The surface covered by this binder was a largely nonpolar patch on a bacterial phosphotyrosine protein phosphatase I domain-containing protein. It comprised a leucine on a helix, loops presenting valine, glutamine, phenylalanine and proline, and an aspartate on a neighbouring strand. All structures and outcomes here came from computational prediction, with nothing measured at the bench.

Target: MNKIKILFACAENSFRSQIAEGVAKTFFSDYIDAYSAGSKPSGKIHPNAVKVLKEIGYDASKSNSKGFLDLDVQEFDYLITMGCGDVCPFYPAKEDVNWELPDIKNEPIEEIRELREDIKKRMCELLKKHFKEIIC

Starting minibinder, 88 residues: MSEDMKEALENMDEAIEALEEEGEEEKAEKLKELKEEFIEAYEEHGGSERFKKYVKLIKEAGDEFLEKGKAEKFGNLVEIVVELYENN

The two are predicted to dock like this:
């Protein structure tokens, strides 16, 4: 069984795409080879992303924000963008998907937990298209 | 020909020269071939919004990778983009 290579992308790669990478590696590592990057990387993961990922058992405290050109050059199966703002990230992929996710890194933690769960659900629904055994 | 496409091609020429100066003649010849294939892809797909985004990516990657002396990495990116349009 070949894993699906997915690049999760947002502007800074400090929050939304880091949460998505962590969720994929925690719950879907048998199905997804997960990567993340940003079009304007900040260099650091946001503390609230670290916090909500720690709650599901994923330690992102040593993760760094990175740009697309910091990745090993490759083609992904999916580029999943998480709201472009002024600049829409782009990278070689077989399919582009846009999840219009809010940039709520400074909102109450309960809202960020809801975002994490929404990301998990969206990821599961995408995987159902490729793996019949998956139930969301 | 768009301005982004002209700049992408100039970056490819600069990368070819850099590879030749580094003694990487096989890689330089490969990038010359990829450049011709990229021009063919532009002739067929240049009106596509997705292709325009690839042209912009190659222009911007060329600016960054060549400034950092990474002509081979740039050539690998060009190859991946060209292959997306060759193998349909």
């Amino acid at each position: 069984m070949n894993k699906i290579k997915i690049l999760f992308a947002c502007a800074e790669n400090s929050f939304r795409s880091q949460i998505a990478e962590g969720v994929a590696k925690t719950f879907f590592s048998d199905y997804i080879d997960a990567y993340s990057a940003g079009s304007k990387p900040s260099g650091k993961i946001h503390p609230n992303a670290v916090k909500v990922l720690k709650e599901i058992g994923y330690d992102a405290s040593k993760s760094n924000s990175k740009g697309f050109l910091d990745l090993d050059v490759q083609e992904f199966d999916y580029l999943i963008t998480m709201g472009c703002g002024d600049v829409c990230p782009f990278y070689p992929a077989k399919e582009d998907v846009n999840w219009e996710l809010p940039d709520i890194k400074n909102e109450p933690i309960e809202e960020i937990r809801e975002l994490r769960e929404d990301i998990k659900k969206r990821m599961c629904e995408l995987l159902k298209k490729h793996f019949k055994e998956i139930i969301c | 020909m768009s301005e982004d496409m002209k700049e992408a091609l100039e970056n490819m020429d600069e990368a070819i020269e850099a590879l030749e100066e580094e003694g990487e003649e096989e890689k330089a010849e490969k990038l010359k071939e990829l450049k011709e294939e990229f021009i063919e892809a532009y002739e067929e797909h240049g009106g596509s919004e997705r292709f325009k985004k690839y042209v912009k990516l190659i222009k911007e990657a060329g600016d960054e990778f060549l400034e950092k002396g990474k002509a081979e990495k740039f050539g690998n990116l060009v190859e991946i983009v060209v292959e997306l349009y060759e193998n349909n």

The binder approached with helices 3 and 4. Its Arg50 formed a salt bridge with target Asp96 and a hydrogen bond to the backbone of Ala93, while its Tyr54, Leu57, Leu77 and Ile80 surrounded target Pro92. Each candidate was built on the baseline, the best design so far, and compared with it. Mutations are always in the binder.

## Candidate 1

Methionine in place of Leu77 and phenylalanine in place of Ile80 gave what was expected to be a weaker binder. Both original helix 4 residues had rested on target Val73 and Pro92, and the variant could not be placed reliably. A flexible chain and a bulky ring may have fitted poorly together.

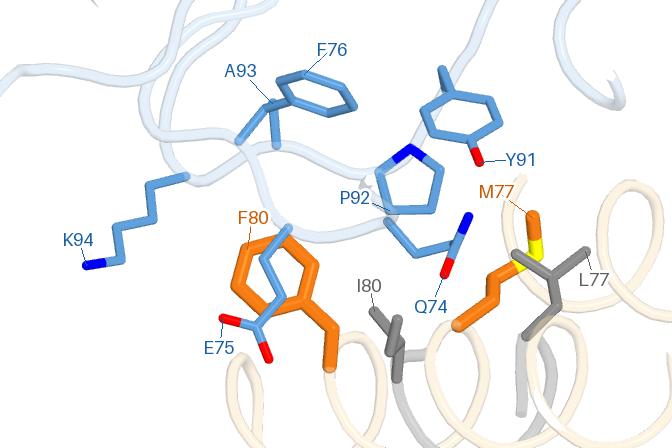
Phenylalanine in place of Ile80 and methionine in place of Leu77 near target Gln74 and Pro92, with old side chains gray, new ones orange and target residues blue. In every panel, a dashed line is a polar contact in that particular model; the text counts only contacts that most of the models share.

## Candidate 2

With tryptophan in place of Arg50 and isoleucine in place of Lys73, weaker binding was expected. Neither new side chain could supply the arginine's salt bridge or the helix 4 lysine's hydrogen bond to the backbone of target Leu69. No dependable binding arrangement emerged.

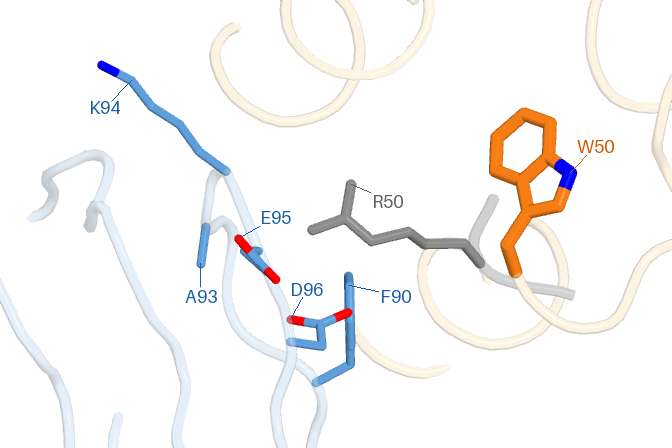
Tryptophan in place of Arg50, near target Phe90, Ala93 and Asp96.

## Candidate 3

Leucine in place of Ala61 and glutamate in place of Lys70 produced an expected stronger binder, which became the baseline. On helix 3, alanine had reached only target Leu69, whereas leucine also met Phe68, plausibly filling hydrophobic space. Loop position 70 had no lasting target contact either way. Binder Lys68 also settled against Leu69, and Lys73 let go of the target, so its hydrogen bond appeared dispensable.

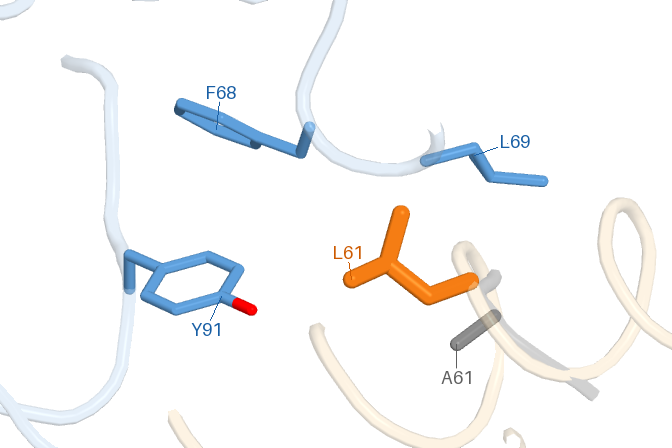
Leucine in place of Ala61, beside target Phe68, Leu69 and Tyr91.

## Candidate 4

Isoleucine in place of Glu70, histidine in place of Leu77 and alanine in place of Ile80 were together expected to make a much weaker binder. Its position on the target was uncertain. A polar ring at 77 and a small methyl at 80 probably offered poor cover for target Pro92.

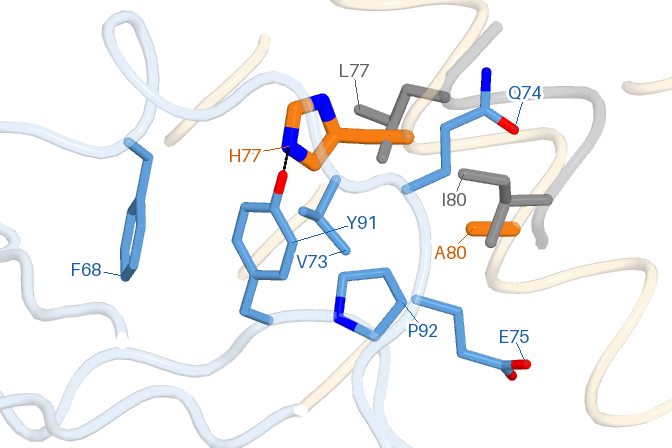
Alanine in place of Ile80 and histidine in place of Leu77, near target Val73 and Pro92.

## Candidate 5

This candidate carried leucine in place of Tyr54, tyrosine in place of Leu57 and proline in place of Glu70, and was expected to bind far more weakly. The helix 3 residues had both lain against target Phe90 and Pro92. Swapping their shapes may have spoiled that fit, or proline may have strained the loop; no trustworthy complex was obtained.

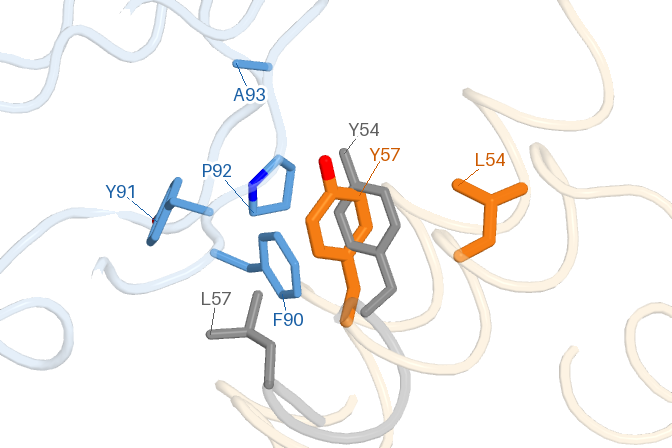
Tyrosine in place of Leu57 and leucine in place of Tyr54, near target Phe90 and Pro92.

## Candidate 6

Glycine in place of Lys53, lysine in place of Tyr54 and glutamine in place of Asn76 made for a much weaker expected binder. Lys53 and Tyr54 had covered target Phe90, while Asn76 on helix 4 had touched Val73. The variant had no convincing placement, perhaps because it lost nonpolar surface and glycine tends to loosen helices.

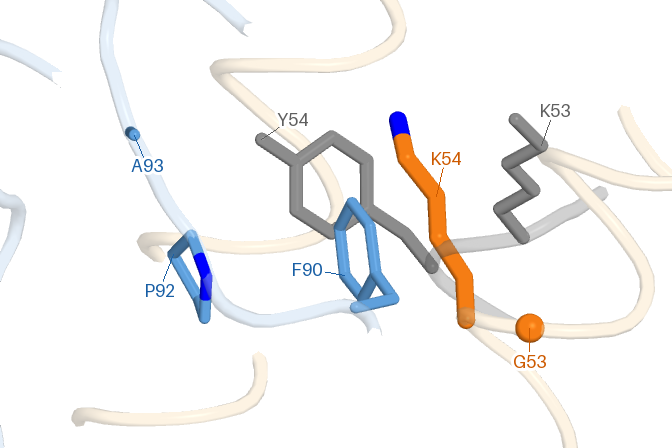
Lysine in place of Tyr54 and glycine in place of Lys53, near target Phe90 and Pro92.

## Candidate 7

With lysine in place of Glu44, tyrosine in place of Phe65 and aspartate in place of Asn76, the design was expected to be a stronger binder, and all three were carried forward. Position 44 on helix 2 stayed clear of the target, Tyr65 on helix 3 kept the contact with target Leu69, and Asp76 remained against Val73. Binder Leu84 drew back from target Glu75. These contacts did not explain the gain.

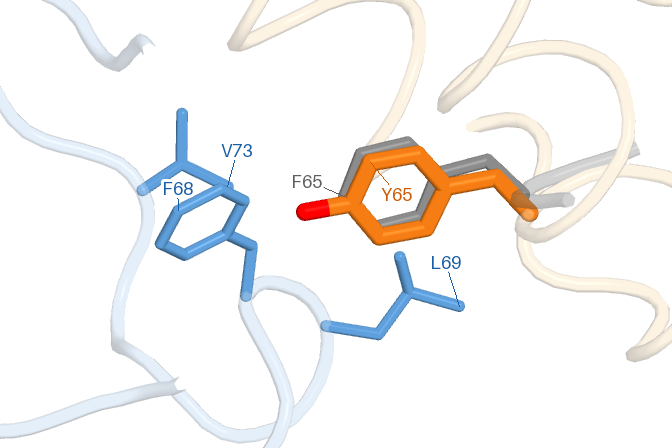
Tyrosine in place of Phe65, near target Phe68, Leu69 and Val73.

## Candidate 8

Glutamate in place of Tyr54 and phenylalanine in place of Glu64 left the candidate expected to bind much more weakly. The first put a charge where a ring had met target Phe90 and Pro92, and the second added bulk on helix 3 beside Leu69. With the complex poorly defined, the cause stayed open.

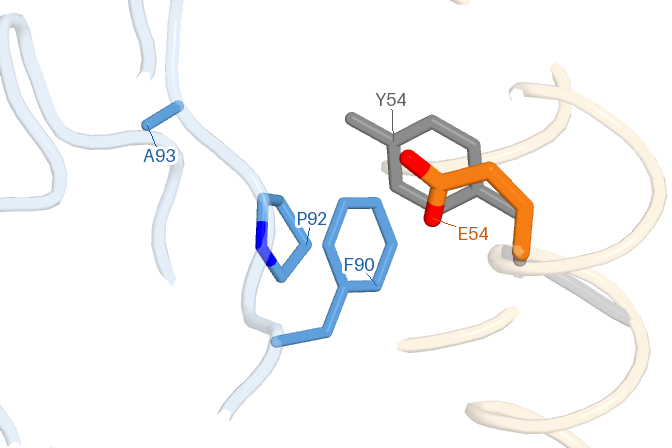
Glutamate in place of Tyr54 near target Phe90 and Pro92, with the variant laid onto the earlier design's pose.

## Candidate 9

A combination of glutamate in place of Arg50, isoleucine in place of Tyr65 and glutamine in place of Ile80 was expected to be a far weaker binder. It sat differently on the target. Glu50 lacked the link to target Asp96 and lay near Glu75, where like charges would repel. Ile65 still touched Leu69, while Gln80 hydrogen-bonded to the Val73 backbone but had left Gln74 and Pro92.

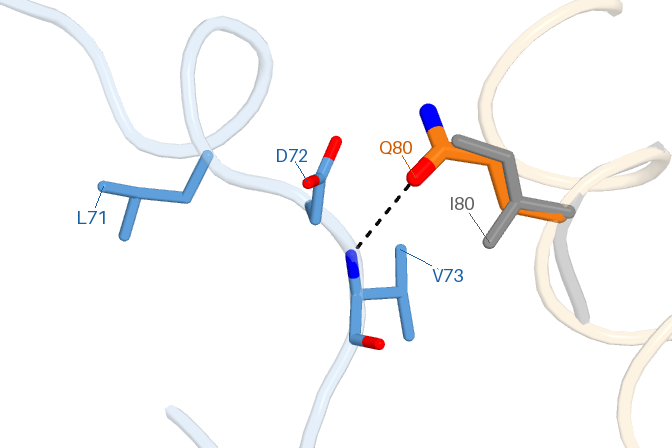
Glutamine in place of Ile80 near target Asp72 and Val73, with the old binder laid onto the new pose.

## Candidate 10

Glutamate in place of Tyr54 and asparagine in place of Leu61 sharply weakened the expected binding. Glu54 kept target Phe90 but lost Pro92, and polar Asn61 lost Phe68 and only grazed Leu69, suggesting thinner hydrophobic cover. Binder Val81 reached Pro92, but Glu83 came close to the similarly charged target Glu75.

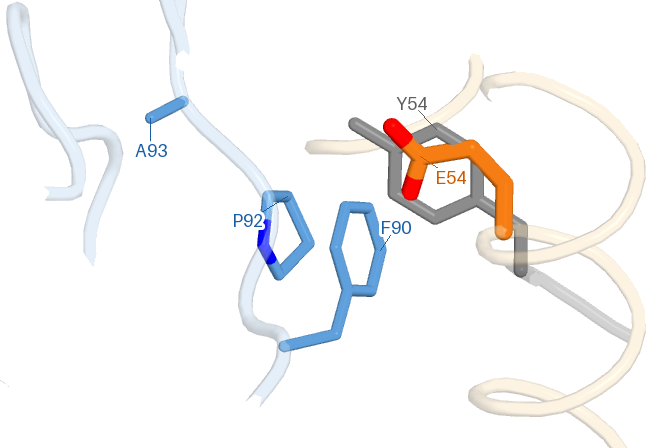
Glutamate in place of Tyr54, near target Phe90, Pro92 and Ala93.

## Candidate 11

Pairing leucine in place of Tyr54 with tryptophan in place of Leu61 gave an expected much weaker binder. Both positions kept their partners, and Trp61 added target Tyr91. However, binder Leu57 lost Phe90, Lys68 lost Leu69, and Glu83 approached target Glu75. The large indole may have nudged the binder out of its fit.

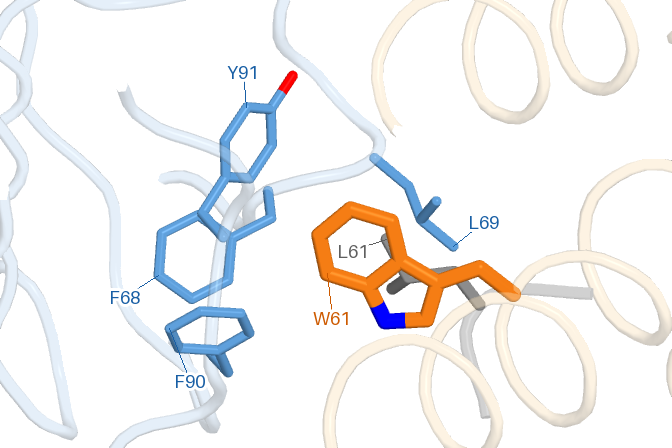
Tryptophan in place of Leu61, beside target Phe68, Leu69 and Tyr91.

## Candidate 12

For tryptophan in place of Tyr54 and threonine in place of Leu84, the expectation was a weaker binder. Trp54 retained target Phe90 and Pro92 and added Tyr91, while Thr84 on helix 4 only brushed Glu75, as leucine had. The contacts gave no clear reason for the decline.

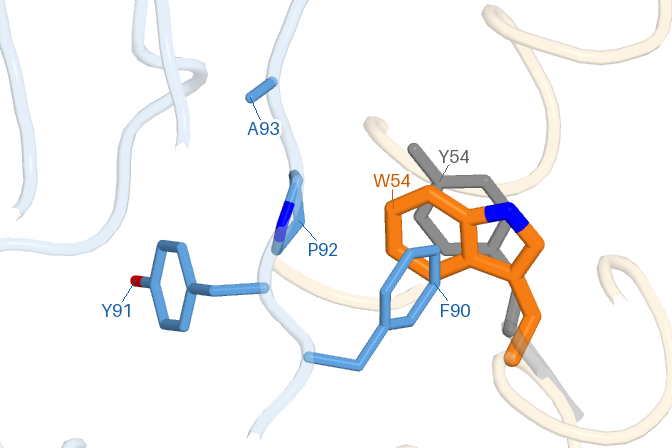
Tryptophan in place of Tyr54, near target Phe90, Tyr91 and Pro92.

## Candidate 13

Arginine in place of Tyr54 and phenylalanine in place of Leu77 were expected to yield a considerably weaker binder. Both original residues had bordered target Pro92. Charge on one side and a rigid ring on the other may have disrupted that enclosure, though the resulting placement was too uncertain to tell.

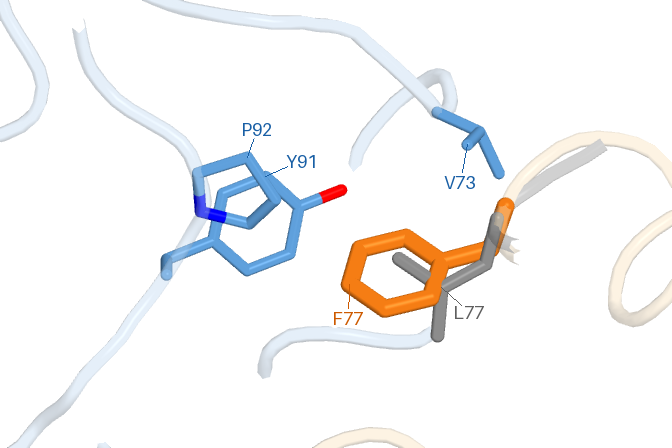
Phenylalanine in place of Leu77 near target Val73 and Pro92, with the variant laid onto the earlier design's pose.

## Candidate 14

With glutamine in place of Tyr65 and histidine in place of Leu84, far weaker binding was expected, and no reliable complex was found. Leu84 had hardly met the target, so losing the ring against target Leu69 was a plausible cause, although histidine could have introduced its own problem.

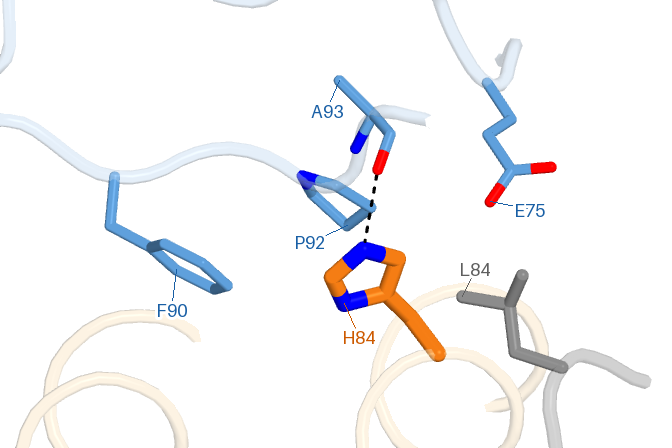
Histidine in place of Leu84, near target Glu75, Pro92 and Ala93.

## Candidate 15

Asparagine in place of Leu57 and methionine in place of Ile80 made an expected much weaker binder. Both kept their partners, with Asn57 adding target Tyr91 and Met80 adding Glu75, while binder Arg50 slipped off Phe90. Burying a polar amide against Phe90 and Pro92 may have cost more than the extra contacts returned.

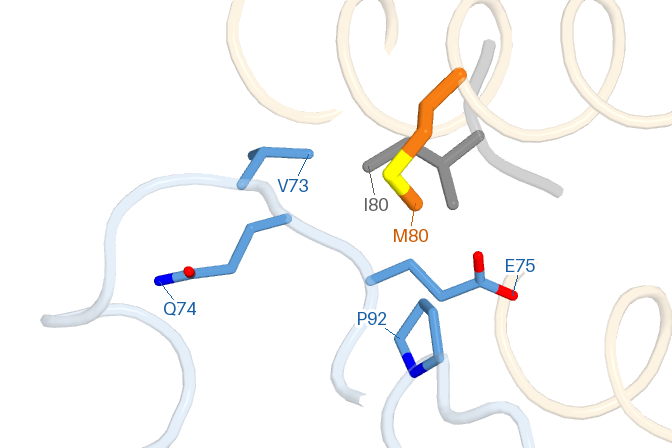
Methionine in place of Ile80, near target Val73, Gln74, Glu75 and Pro92.

## Candidate 16

Glutamate in place of Tyr54 and phenylalanine in place of Leu84 left expected binding about unchanged, and the baseline stayed. Glu54 again kept target Phe90 and lost Pro92, while Phe84 skimmed Glu75 and Ala93. Tyr54 was therefore not indispensable. Either Phe84 compensated, or the accompanying mutations accounted for much of the loss in candidates 8 and 10.

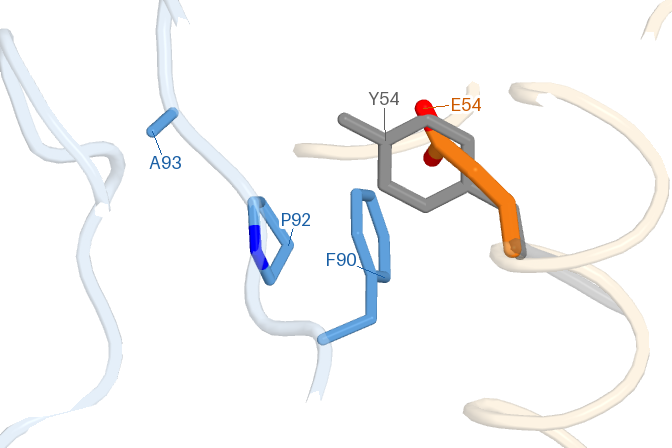
Glutamate in place of Tyr54, shown with target Phe90, Pro92 and Ala93.

## Candidate 17

The design with aspartate in place of Glu64 and proline in place of Leu77 was expected to be a much weaker binder. It had no well-defined placement. Aspartate shortened a side chain that had reached target Leu69, and proline probably distorted helix 4 where it faced Val73 and Pro92.

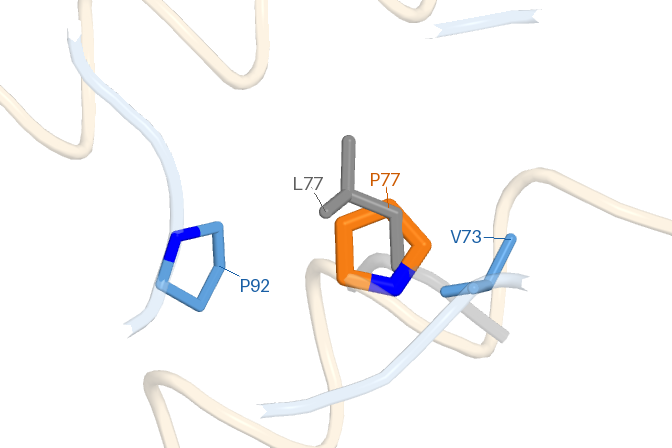
Proline in place of Leu77 near target Val73 and Pro92, with the variant laid onto the earlier design's pose.

## Candidate 18

Valine in place of Lys53 and phenylalanine in place of Tyr65 were expected to weaken binding greatly. The complex could not be modelled with confidence. Phe65 had been tolerated in earlier baselines, so suspicion fell on valine, which is less suited to helices and lacks the long chain that had lain against target Phe90. Neither mutation was tested alone.

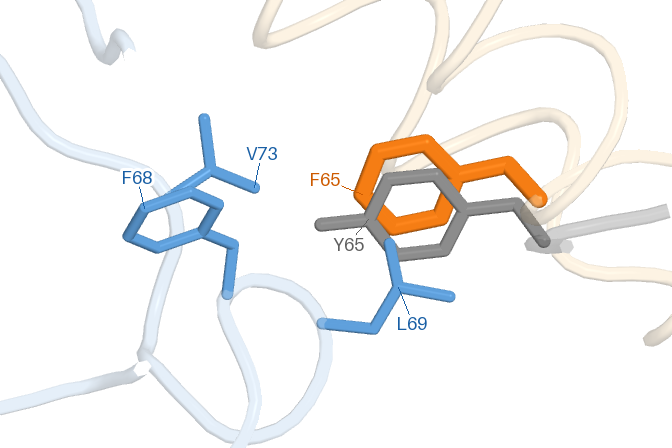
Phenylalanine in place of Tyr65, near target Phe68, Leu69 and Val73.

## Candidate 19

Valine in place of Ile80 and isoleucine in place of Leu84 gave what was expected to be a much stronger binder, and both were kept. Val80 held target Gln74 and Pro92 while trading Val73 for Glu75, and Ile84 turned a glancing touch on Glu75 into a full contact. Together, these compact branched side chains may have let helix 4 sit more snugly against the loop.

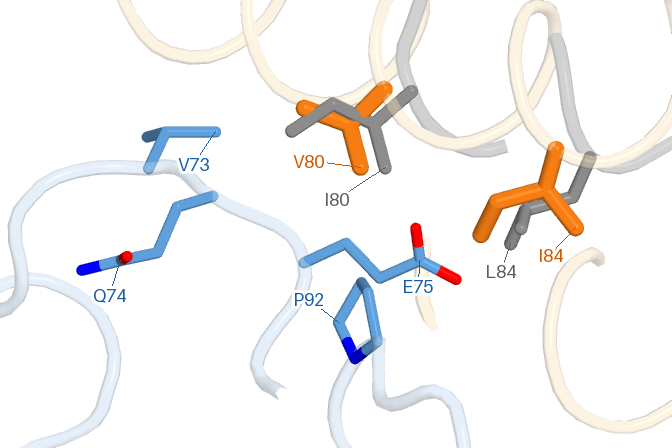
Valine in place of Ile80 and isoleucine in place of Leu84, near target Gln74, Glu75 and Pro92.

## The resulting design

Candidate 19 was the best overall, with a confidently predicted interface and much stronger expected binding than the start. It combined the mutations of candidates 3, 7 and 19.

Final sequence: MSEDMKEALENMDEAIEALEEEGEEEKAEKLKELKEEFIEAYEKHGGSERFKKYVKLIKELGDEYLEKGEAEKFGDLVEVVVEIYENN

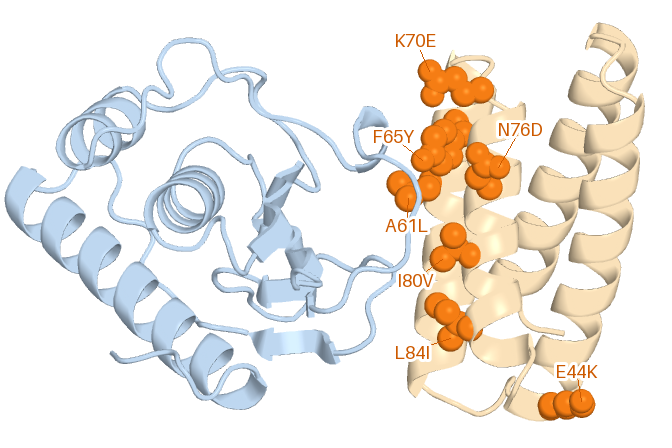
The whole final complex, with the target pale blue, the binder pale orange and side chains that differ from the start as orange spheres.

## What the target wanted

The predictions favored close nonpolar cover of target Phe90 and Pro92, supplied by binder Tyr54, Leu57, Leu77, Val80 and the long chain of Lys53, with Arg50 tying the edge to target Ala93 and Asp96. They also favored a medium-sized hydrophobe, Leu61, which ended up against target Phe68 and Tyr91, and an aromatic ring at 65, joined by Glu64 and Lys68, against target Leu69. On helix 4, the preferred design had Asp76 by target Val73 and the branched Val80 and Ile84 along Gln74 and Glu75.

Combinations to avoid included those that removed Arg50, Lys53 or Leu77, put polar groups at 57 or 61, placed large rings at 61 or 80, or brought acidic side chains near target Glu75. Position 54 was less clear-cut, since glutamate was tolerated alongside Phe84. Extra contacts alone did not ensure stronger predicted binding, and because mutations always came in groups, each single-position preference remained an inference.